Substitutions in a nanobody directed at a Trichuris NTF2 domain protein

The target was a nuclear transport factor 2 domain-containing protein from Trichuris.

Target sequence: MTEETSRDMTIASNVATLFLRLYHKRNLYGHLSREAENLFMPDAVLIFDGNQLTSVQNIAQFYRSVHNVTSEVIHCDAQLLRRPHMPYVVMAVVTIEVDETSATQKRVYHTLVLMKNDNHYKIKSAIVRHMPI

Starting nanobody, numbered sequentially along the chain: QVQLQESGGGLVQAGGSLRLSCAASGNSYGFLIMGWYRQAPGKEREFVAGIASIGIIDYADSVKGRFTISRDNAKNTVYLQMNSLKPEDTAVYYCAVETLVGSRYLKTQLYWGQGTQVTVSS

Predicted complex (target, then binder):
């Protein structure tokens, strides 16, 4: 793995980790506040259990409304692709999500496409599917 | 593994200013979030301010407009500039950093400093 490839994967992993933490209870202030929009490309799309959300503001607001949920990553696979003009990273992430109010657990599948924008990676697409354990 | 060196605490009059520093070392994956928590006697530890590696910043409502967080990536150091200090800001301030410990699982580890006392007198 080249030094540039390793750096790109680290930056993309940081962004994906911040995204997965949007609703993590560790930060009681709704972590990533107004500036959560900076994780997303301006034209980002979120598919959440078959429901499409567009506009970075709407996507960020959706995640700010999630409360009393903790999650843990149990699988993560990632691939850096360089086609033909810019690198992007595709990630498949599986988390176990616990609703702390009901104690209900779900397996959550995330497919993320992150694209390089200037010197940062941002989320272009997220597909999220909640499944029973 | 990760070591944190805090400095900059002390005694200051109400309305005064202090600047806290926290230098982090020992992690090859970089520091995802760096920030500050505080704990006053008899109270829970509470979030003060945090700054993510990609520049996202968050503040507790009680300090917005008075405190400014920043980081120097070359030195792996986070700073907290505290202005217009009030007696209720009196607490032990803890540096906290969260790092990736393995990229495959996006697993993180949270590390704490030893704390530095900030005392604001009336």
């Amino acid at each position: 793995m080249t030094e540039e490839t390793s750096r790109d994967m680290t930056i993309a992993s940081n962004v994906a980790t911040l995204f997965l933490r949007l609703y993590h209870k560790r930060n009681l202030y709704g972590h990533l506040s107004r500036e959560a929009e900076n994780l997303f490309m301006p034209d980002a799309v979120l598919i959440f259990d078959g429901n499409q959300l567009t506009s970075v503001q709407n996507i960020a607001q959706f995640y700010r409304s999630v409360h009393n949920v903790t999650s843990e990553v149990i699988h993560c696979d990632a691939q850096l692709l360089r086609r033909p003009h810019m690198p992007y990273v595709v990630m498949a992430v599986v988390t176990i999500e616990v609703d702390e109010t009901s104690a209900t657990q779900k397996r959550v599948y995330h497919t993320l496409v992150l694209m390089k924008n200037d010197n940062h990676y941002k989320i272009k697409s997220a597909i999220v599917r909640h499944m029973p354990i | 593994q990760v070591q944190l060196q805090e400095s900059g605490g002390g005694l200051v009059q109400a309305g005064g200013s202090l600047r806290l520093s926290c230098a982090a070392s020992g992690n090859s994956y970089g520091f995802l979030i760096m920030g500050w928590y505080r704990q006053a006697p008899g109270k829970e530890r509470e979030f003060v301010a945090g700054i993510a590696s990609i520049g996202i910043i968050d503040y507790a409502d009680s300090v917005k407009g008075r405190f400014t967080i920043s980081r120097d990536n070359a030195k792996n150091t986070v700073y907290l500039q505290m202005n217009s200090l009030k007696p209720e800001d009196t607490a032990v301030y803890y540096c906290a950093v969260e790092t990736l410990v393995g990229s495959r699982y996006l697993k993180t580890q949270l590390y704490w400093g030893q704390g530095t006392q900030v005392t604001v007198s009336s």

All structures and binding outcomes described here were predicted by computer, and none was measured.

In silico, L106M lowered the predicted affinity for the target. Leu106, in the nanobody's CDR3, had rested against target Ser13 on a helix and Val73 and Cys76 on a strand. With methionine there, the complex could not be modelled reliably. Both side chains are hydrophobic, so the site between helix and strand probably preferred the compact, branched shape of leucine to a longer, more flexible chain. The starting design remained the parent.

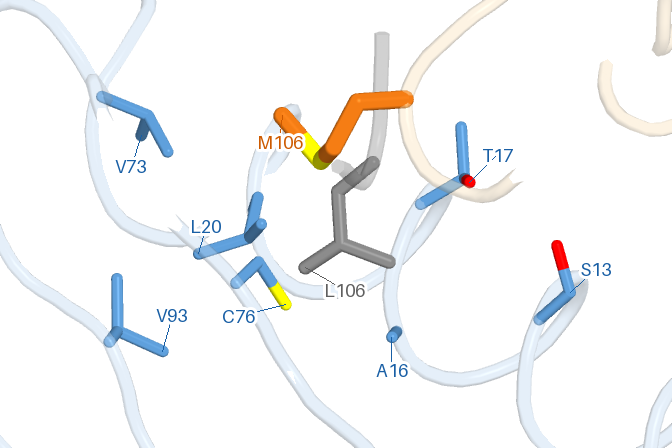
L106M near target Ser13, Val73 and Cys76, with the old side chain in gray, the new one in orange and target residues in blue. Throughout, dashed lines are the polar contacts of just the one model drawn; the description keeps to bonds found in a majority of the models.

Introduced into the parent, D58Q produced no net change in predicted binding. Asp58, in CDR2, had only grazed target loop residues His31 and Leu32. The longer, neutral glutamine lay against His31, while elsewhere the salt bridge from nanobody Glu98 to target Arg21 disappeared. The gain and the loss may have offset each other, and the substitution was not kept.

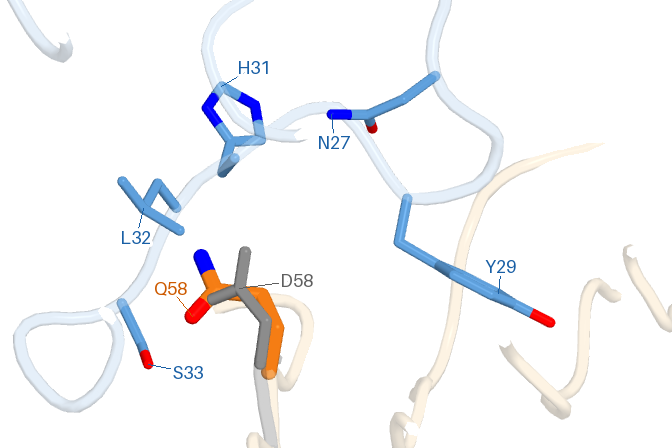
D58Q beside target Tyr29, His31 and Leu32.

The modelled interface after L106P was much less stable. Leucine's contacts with target Ser13, Val73 and Cys76 gave way to an uncertain docking. Proline has too little reach to fill the same space, and it restricts the backbone and removes an amide hydrogen, so it may have disturbed both the packing and the course of CDR3. Leu106 stayed.

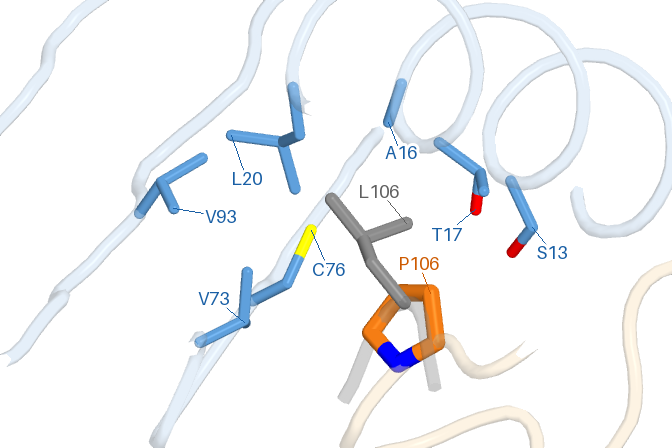
L106P with target Ser13, Thr17, Val73 and Cys76.

The pair I56Y/R104P was computed to weaken binding and was dropped. In CDR2, Ile56 had sat against target Glu35, Asn38 and Leu39, where a loop meets a short helix, whereas CDR3 Arg104 made only glancing contact with target Cys76. The variant had no dependable placement. A bulky ring at 56 or a stiffened backbone at 104 could have been responsible, and the two could not be separated.

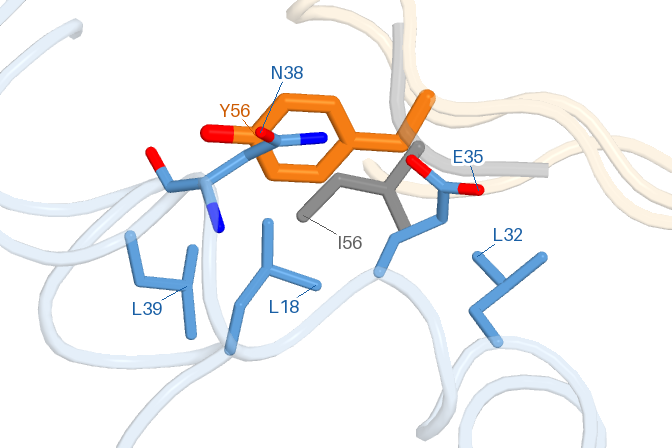
I56Y near target Leu32, Glu35, Asn38 and Leu39.

Made in the same parent, S53R brought a predicted loss of binding. Ser53 of CDR2 had hydrogen-bonded to Asn14 on the target's first helix, and with arginine the model no longer settled on a binding mode. Arginine can donate hydrogen bonds too, but its long, charged side chain was probably ill suited to a partner close enough for serine to reach. Serine was retained.

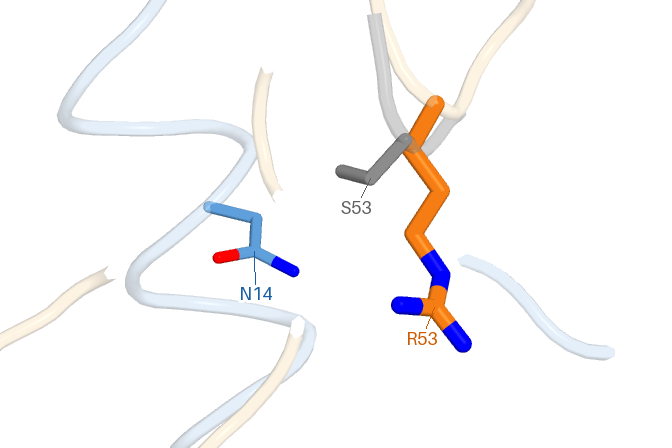
S53R next to target Asn14.

The interface after I56H was predicted to be less stable, so the parent stood. Isoleucine's fit against target Glu35, Asn38 and Leu39 was replaced by an arrangement too uncertain to interpret. This time position 56 had changed alone. Taken with the tyrosine variant, the result suggested that this patch suited a branched aliphatic group better than a flat ring carrying polar atoms.

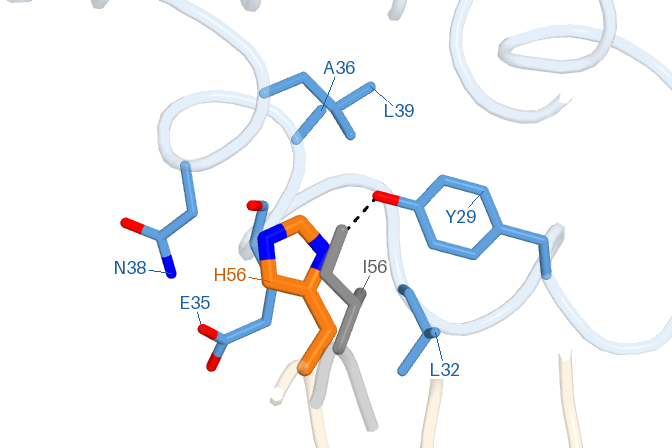
I56H among target Leu32, Glu35, Asn38 and Leu39.

In silico, L100I/Y105W reduced the expected affinity. Both positions lie in CDR3, where Leu100 had brushed target Asn14 and Thr17, and Tyr105 had lain on target Ile74 and His75. No trustworthy complex emerged. Isoleucine moves the branch point next to the backbone and tryptophan enlarges the ring, so either might have upset the loop's fit. Neither was carried forward.

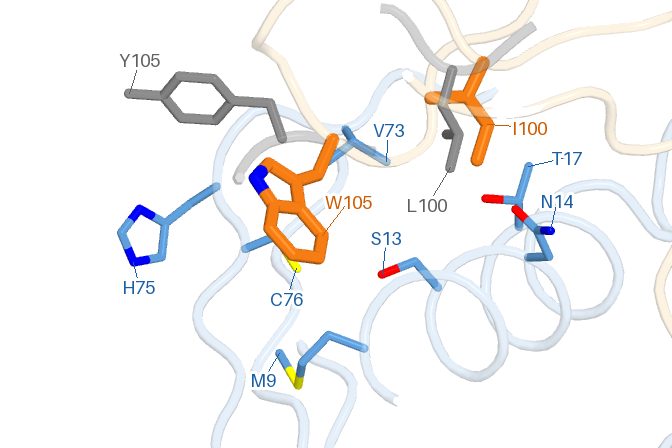
L100I and Y105W with target Asn14, Thr17, Val73 and His75.

Introduced into the parent, I33G produced a large gain in predicted binding. Ile33, in CDR1, had leaned on target Leu18, and the glycine gave up that contact, only skimming target loop residues Leu28 and Tyr29. The gains came elsewhere: framework Phe47 and CDR2 Asp58 now met target Gly30, and CDR2 Ile54 reached target Leu39. Ile54 also left target Val15, and the bond from nanobody Ser53 to target Asn14 was lost.

My reading is that isoleucine had been in the way, and that removing it let the target's loop settle against the body of the nanobody. A side chain can make a respectable hydrophobic contact and still prevent a better overall fit. This variant became the parent.

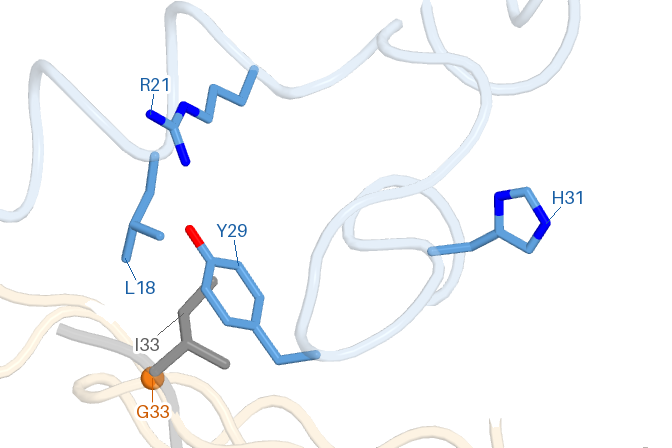
I33G near target Leu18, Arg21 and Tyr29.

The modelled interface after A52E/K107W was far less stable. In the new parent, CDR2 Ala52 touched target Leu18, and CDR3 Lys107 hydrogen-bonded to the backbone of target Val73. The variant could not be docked with any certainty. Glutamate would bring a charge up to a hydrophobic surface, and tryptophan would replace a slender, flexible side chain with a rigid one at the strand. Either could have been costly, and both were discarded.

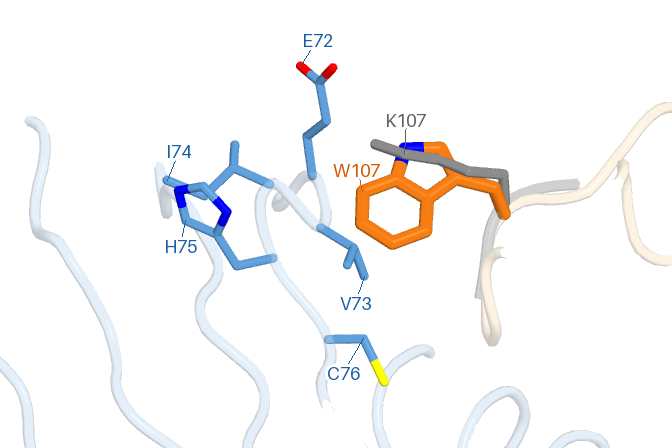
K107W beside target Glu72, Val73 and Ile74.

By computation, I56V left affinity about where it was. Ile56 now contacted target Leu32, Glu35 and Asn38, and valine held on to Leu32 and Glu35 while falling short of Asn38. It shares isoleucine's branched, aliphatic character, which probably explains why it was tolerated where the ring-bearing variants had not been. With nothing gained, the parent kept Ile56.

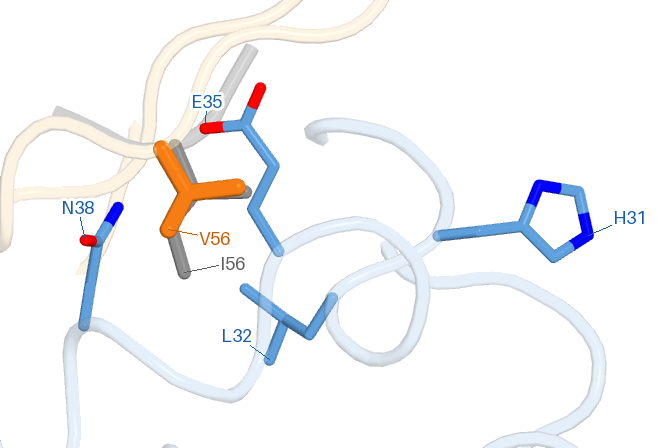
I56V with target Leu32, Glu35 and Asn38.

Placed in that parent, F31Y/L106P caused a large loss of predicted binding and was set aside. CDR1 Phe31 had been in marginal contact with target Asn14, while nanobody Leu106 nestled among target Ser13, Val73, Cys76 and Val93. The variant's orientation on the target was unresolved. Proline at 106 had already been very damaging alone in the starting design, so it was the likelier cause, and little could be concluded about the hydroxyl added at 31.

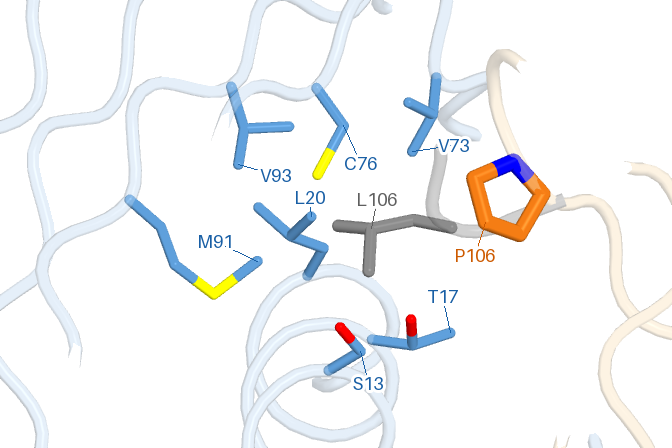
L106P among target Ser13, Val73, Cys76 and Val93.

The interface after G30S/Y105T was predicted to be more stable, and the variant became the parent. Position 30 in CDR1 remained at the fringe of target Thr10 and Asn14, and position 105 in CDR3 stayed in light contact with target Val73 and Cys76. The new feature was nanobody Tyr29 lying against target Thr10. Serine may have steadied CDR1, or threonine may have helped by replacing a ring that was by then doing little. The contacts did not show which mattered.

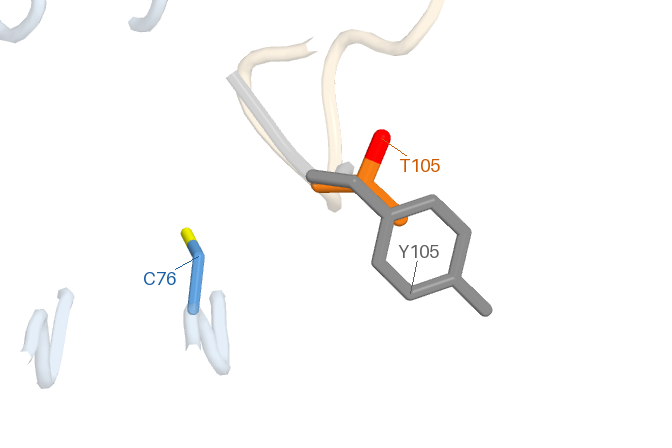
Y105T near target Cys76.

In silico, G50F/T108V sharply lowered the predicted affinity. CDR2 Gly50 had been just within reach of target Tyr29, and CDR3 Thr108 had lightly touched target Thr17 and Arg21. No credible bound arrangement was found. Phenylalanine could have filled space needed by the target's loop, while valine removed a hydroxyl near the charged Arg21. Their effects could not be told apart, and the parent was unchanged.

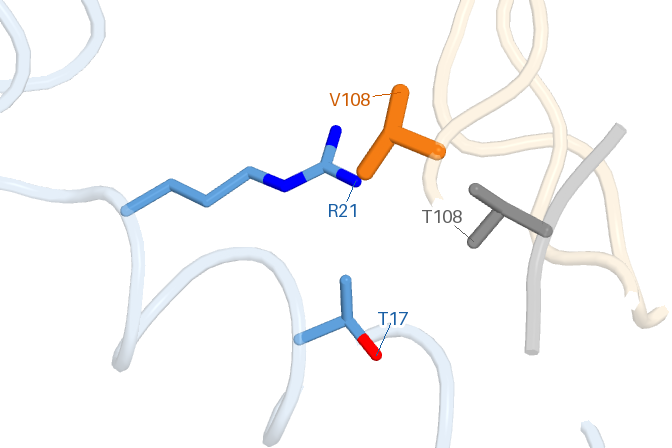
T108V laid onto the parent's pose, with target Thr17 and Arg21.

Introduced into the parent, M34Y produced a gain in modelled binding and was carried forward. At this CDR1 position, methionine and tyrosine alike made little contact with target Tyr29, but the hydrogen bond from nanobody Ser53 to target Asn14 returned. Residue 34 usually points into a nanobody's core, so the larger ring may have acted indirectly by adjusting how CDR1 and CDR2 were supported. Its own contacts with the target did not explain the improvement.

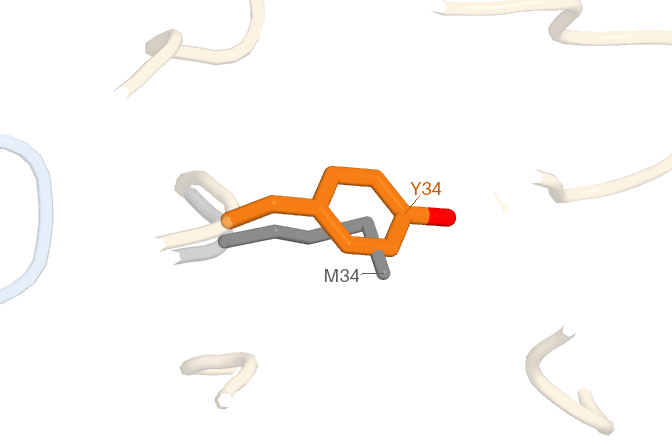
M34Y, with no target residue close enough to be drawn.

The interface after I54V was, in the model, about as stable as before. CDR2 Ile54 had spanned target Leu18, Asn38 and Leu39, and valine kept both leucines but not Asn38. Elsewhere, nanobody Phe47 parted from target Arg26, nanobody Leu100 left target Asn14, and framework Lys64 came near the like-charged target Arg34. These shifts had no evident net cost, suggesting that hydrophobic contact with the leucines was what mattered at 54. Isoleucine was kept.

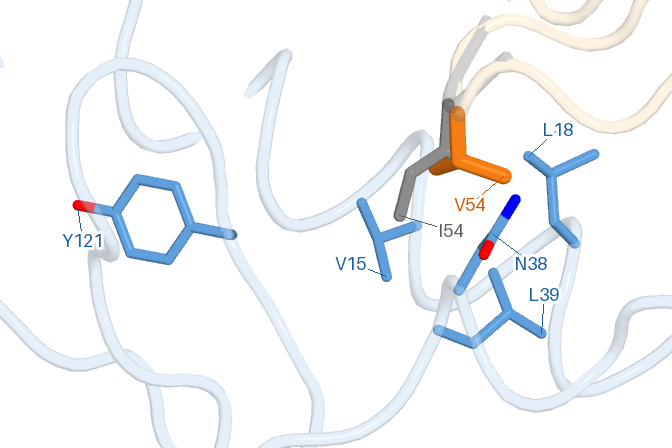
I54V with target Leu18, Asn38 and Leu39.

The substitution Y29Q made no appreciable difference to computed affinity and was not adopted. Nanobody Tyr29, in CDR1, had lain along target Arg7, Thr10 and Ile11, with its backbone hydrogen-bonded to target Asn14. Glutamine preserved all of this except the Thr10 contact. Nanobody Lys107 gained a bond to the backbone of target Val73, while Phe47 lost target Arg26 and Lys64 again approached target Arg34. The ring seemed dispensable, perhaps because another long side chain could cover the helix and the backbone bond did not require it.

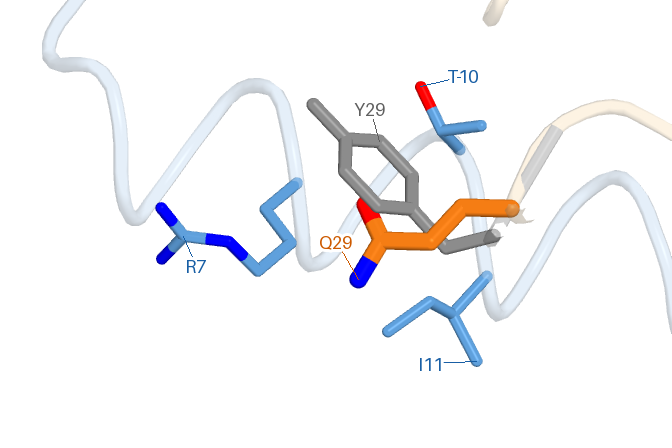
Y29Q along target Arg7, Thr10 and Ile11.

Added to the parent, G50A produced a loss in predicted binding. Where glycine had scarcely met target Tyr29, alanine pressed against it, and the backbone of nanobody Gly33 gained a hydrogen bond to the same residue. However, nanobody Leu32 lost its contacts with target Leu18 and Tyr29, Phe47 lost target Arg26, and Lys64 drew close to target Arg34. Even a methyl group apparently displaced the target's loop, which also fitted the poor result of the variant containing Phe50. Glycine stayed.

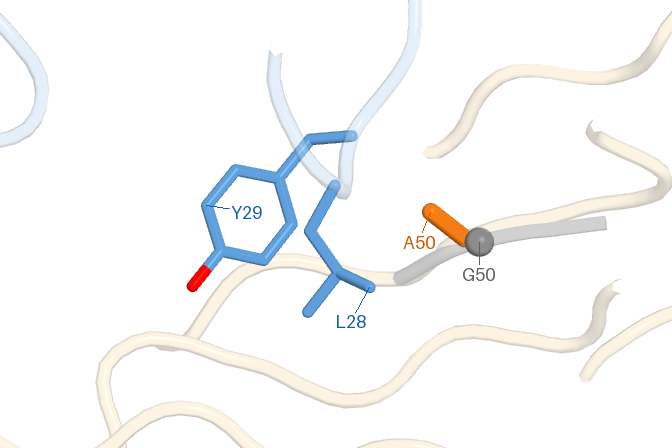
G50A beside target Leu28 and Tyr29.

The best design overall carried G30S/I33G/M34Y/Y105T. Its interface was modelled with confidence, and its predicted binding was far better than that of the starting nanobody.

Final sequence: QVQLQESGGGLVQAGGSLRLSCAASGNSYSFLGYGWYRQAPGKEREFVAGIASIGIIDYADSVKGRFTISRDNAKNTVYLQMNSLKPEDTAVYYCAVETLVGSRTLKTQLYWGQGTQVTVSS

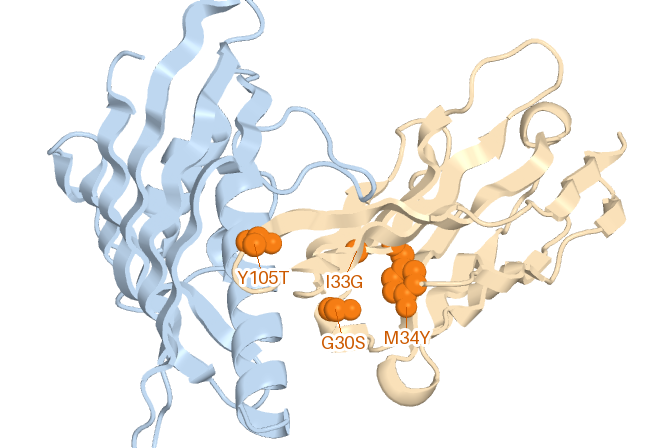
The final complex, with the target in pale blue, the nanobody in pale orange and the side chains that differ from the start as orange spheres.

The predictions favored, above all, a binder that left room for the target's loop around Leu28, Tyr29 and Gly30. That meant glycine at nanobody positions 33 and 50, surrounded by hydrophobic side chains. In the final model, nanobody Tyr37, Ala96, Leu110 and Trp112 gathered around target Leu28, while nanobody Leu32, Phe47 and Ala52 met target Tyr29.

On either side, the models favored branched aliphatic residues: leucine at 106 between the target's helix and sheet, and isoleucine or valine at 54 and 56, facing target Leu18, Leu39 and Leu32. Polar contacts completed the interface, with nanobody Ser53 and the backbone at 29 and 31 bonding to target Asn14, and nanobody Glu98 and Thr108 engaging target Arg21. Tyrosine at 34 helped, probably indirectly, and Ser30 and Thr105 were supported only as a pair. Positions 29 and 58 tolerated glutamine. The changes to avoid, by these predictions, were added bulk at 33 or 50, arginine at 53, a polar ring at 56, and methionine or especially proline at 106.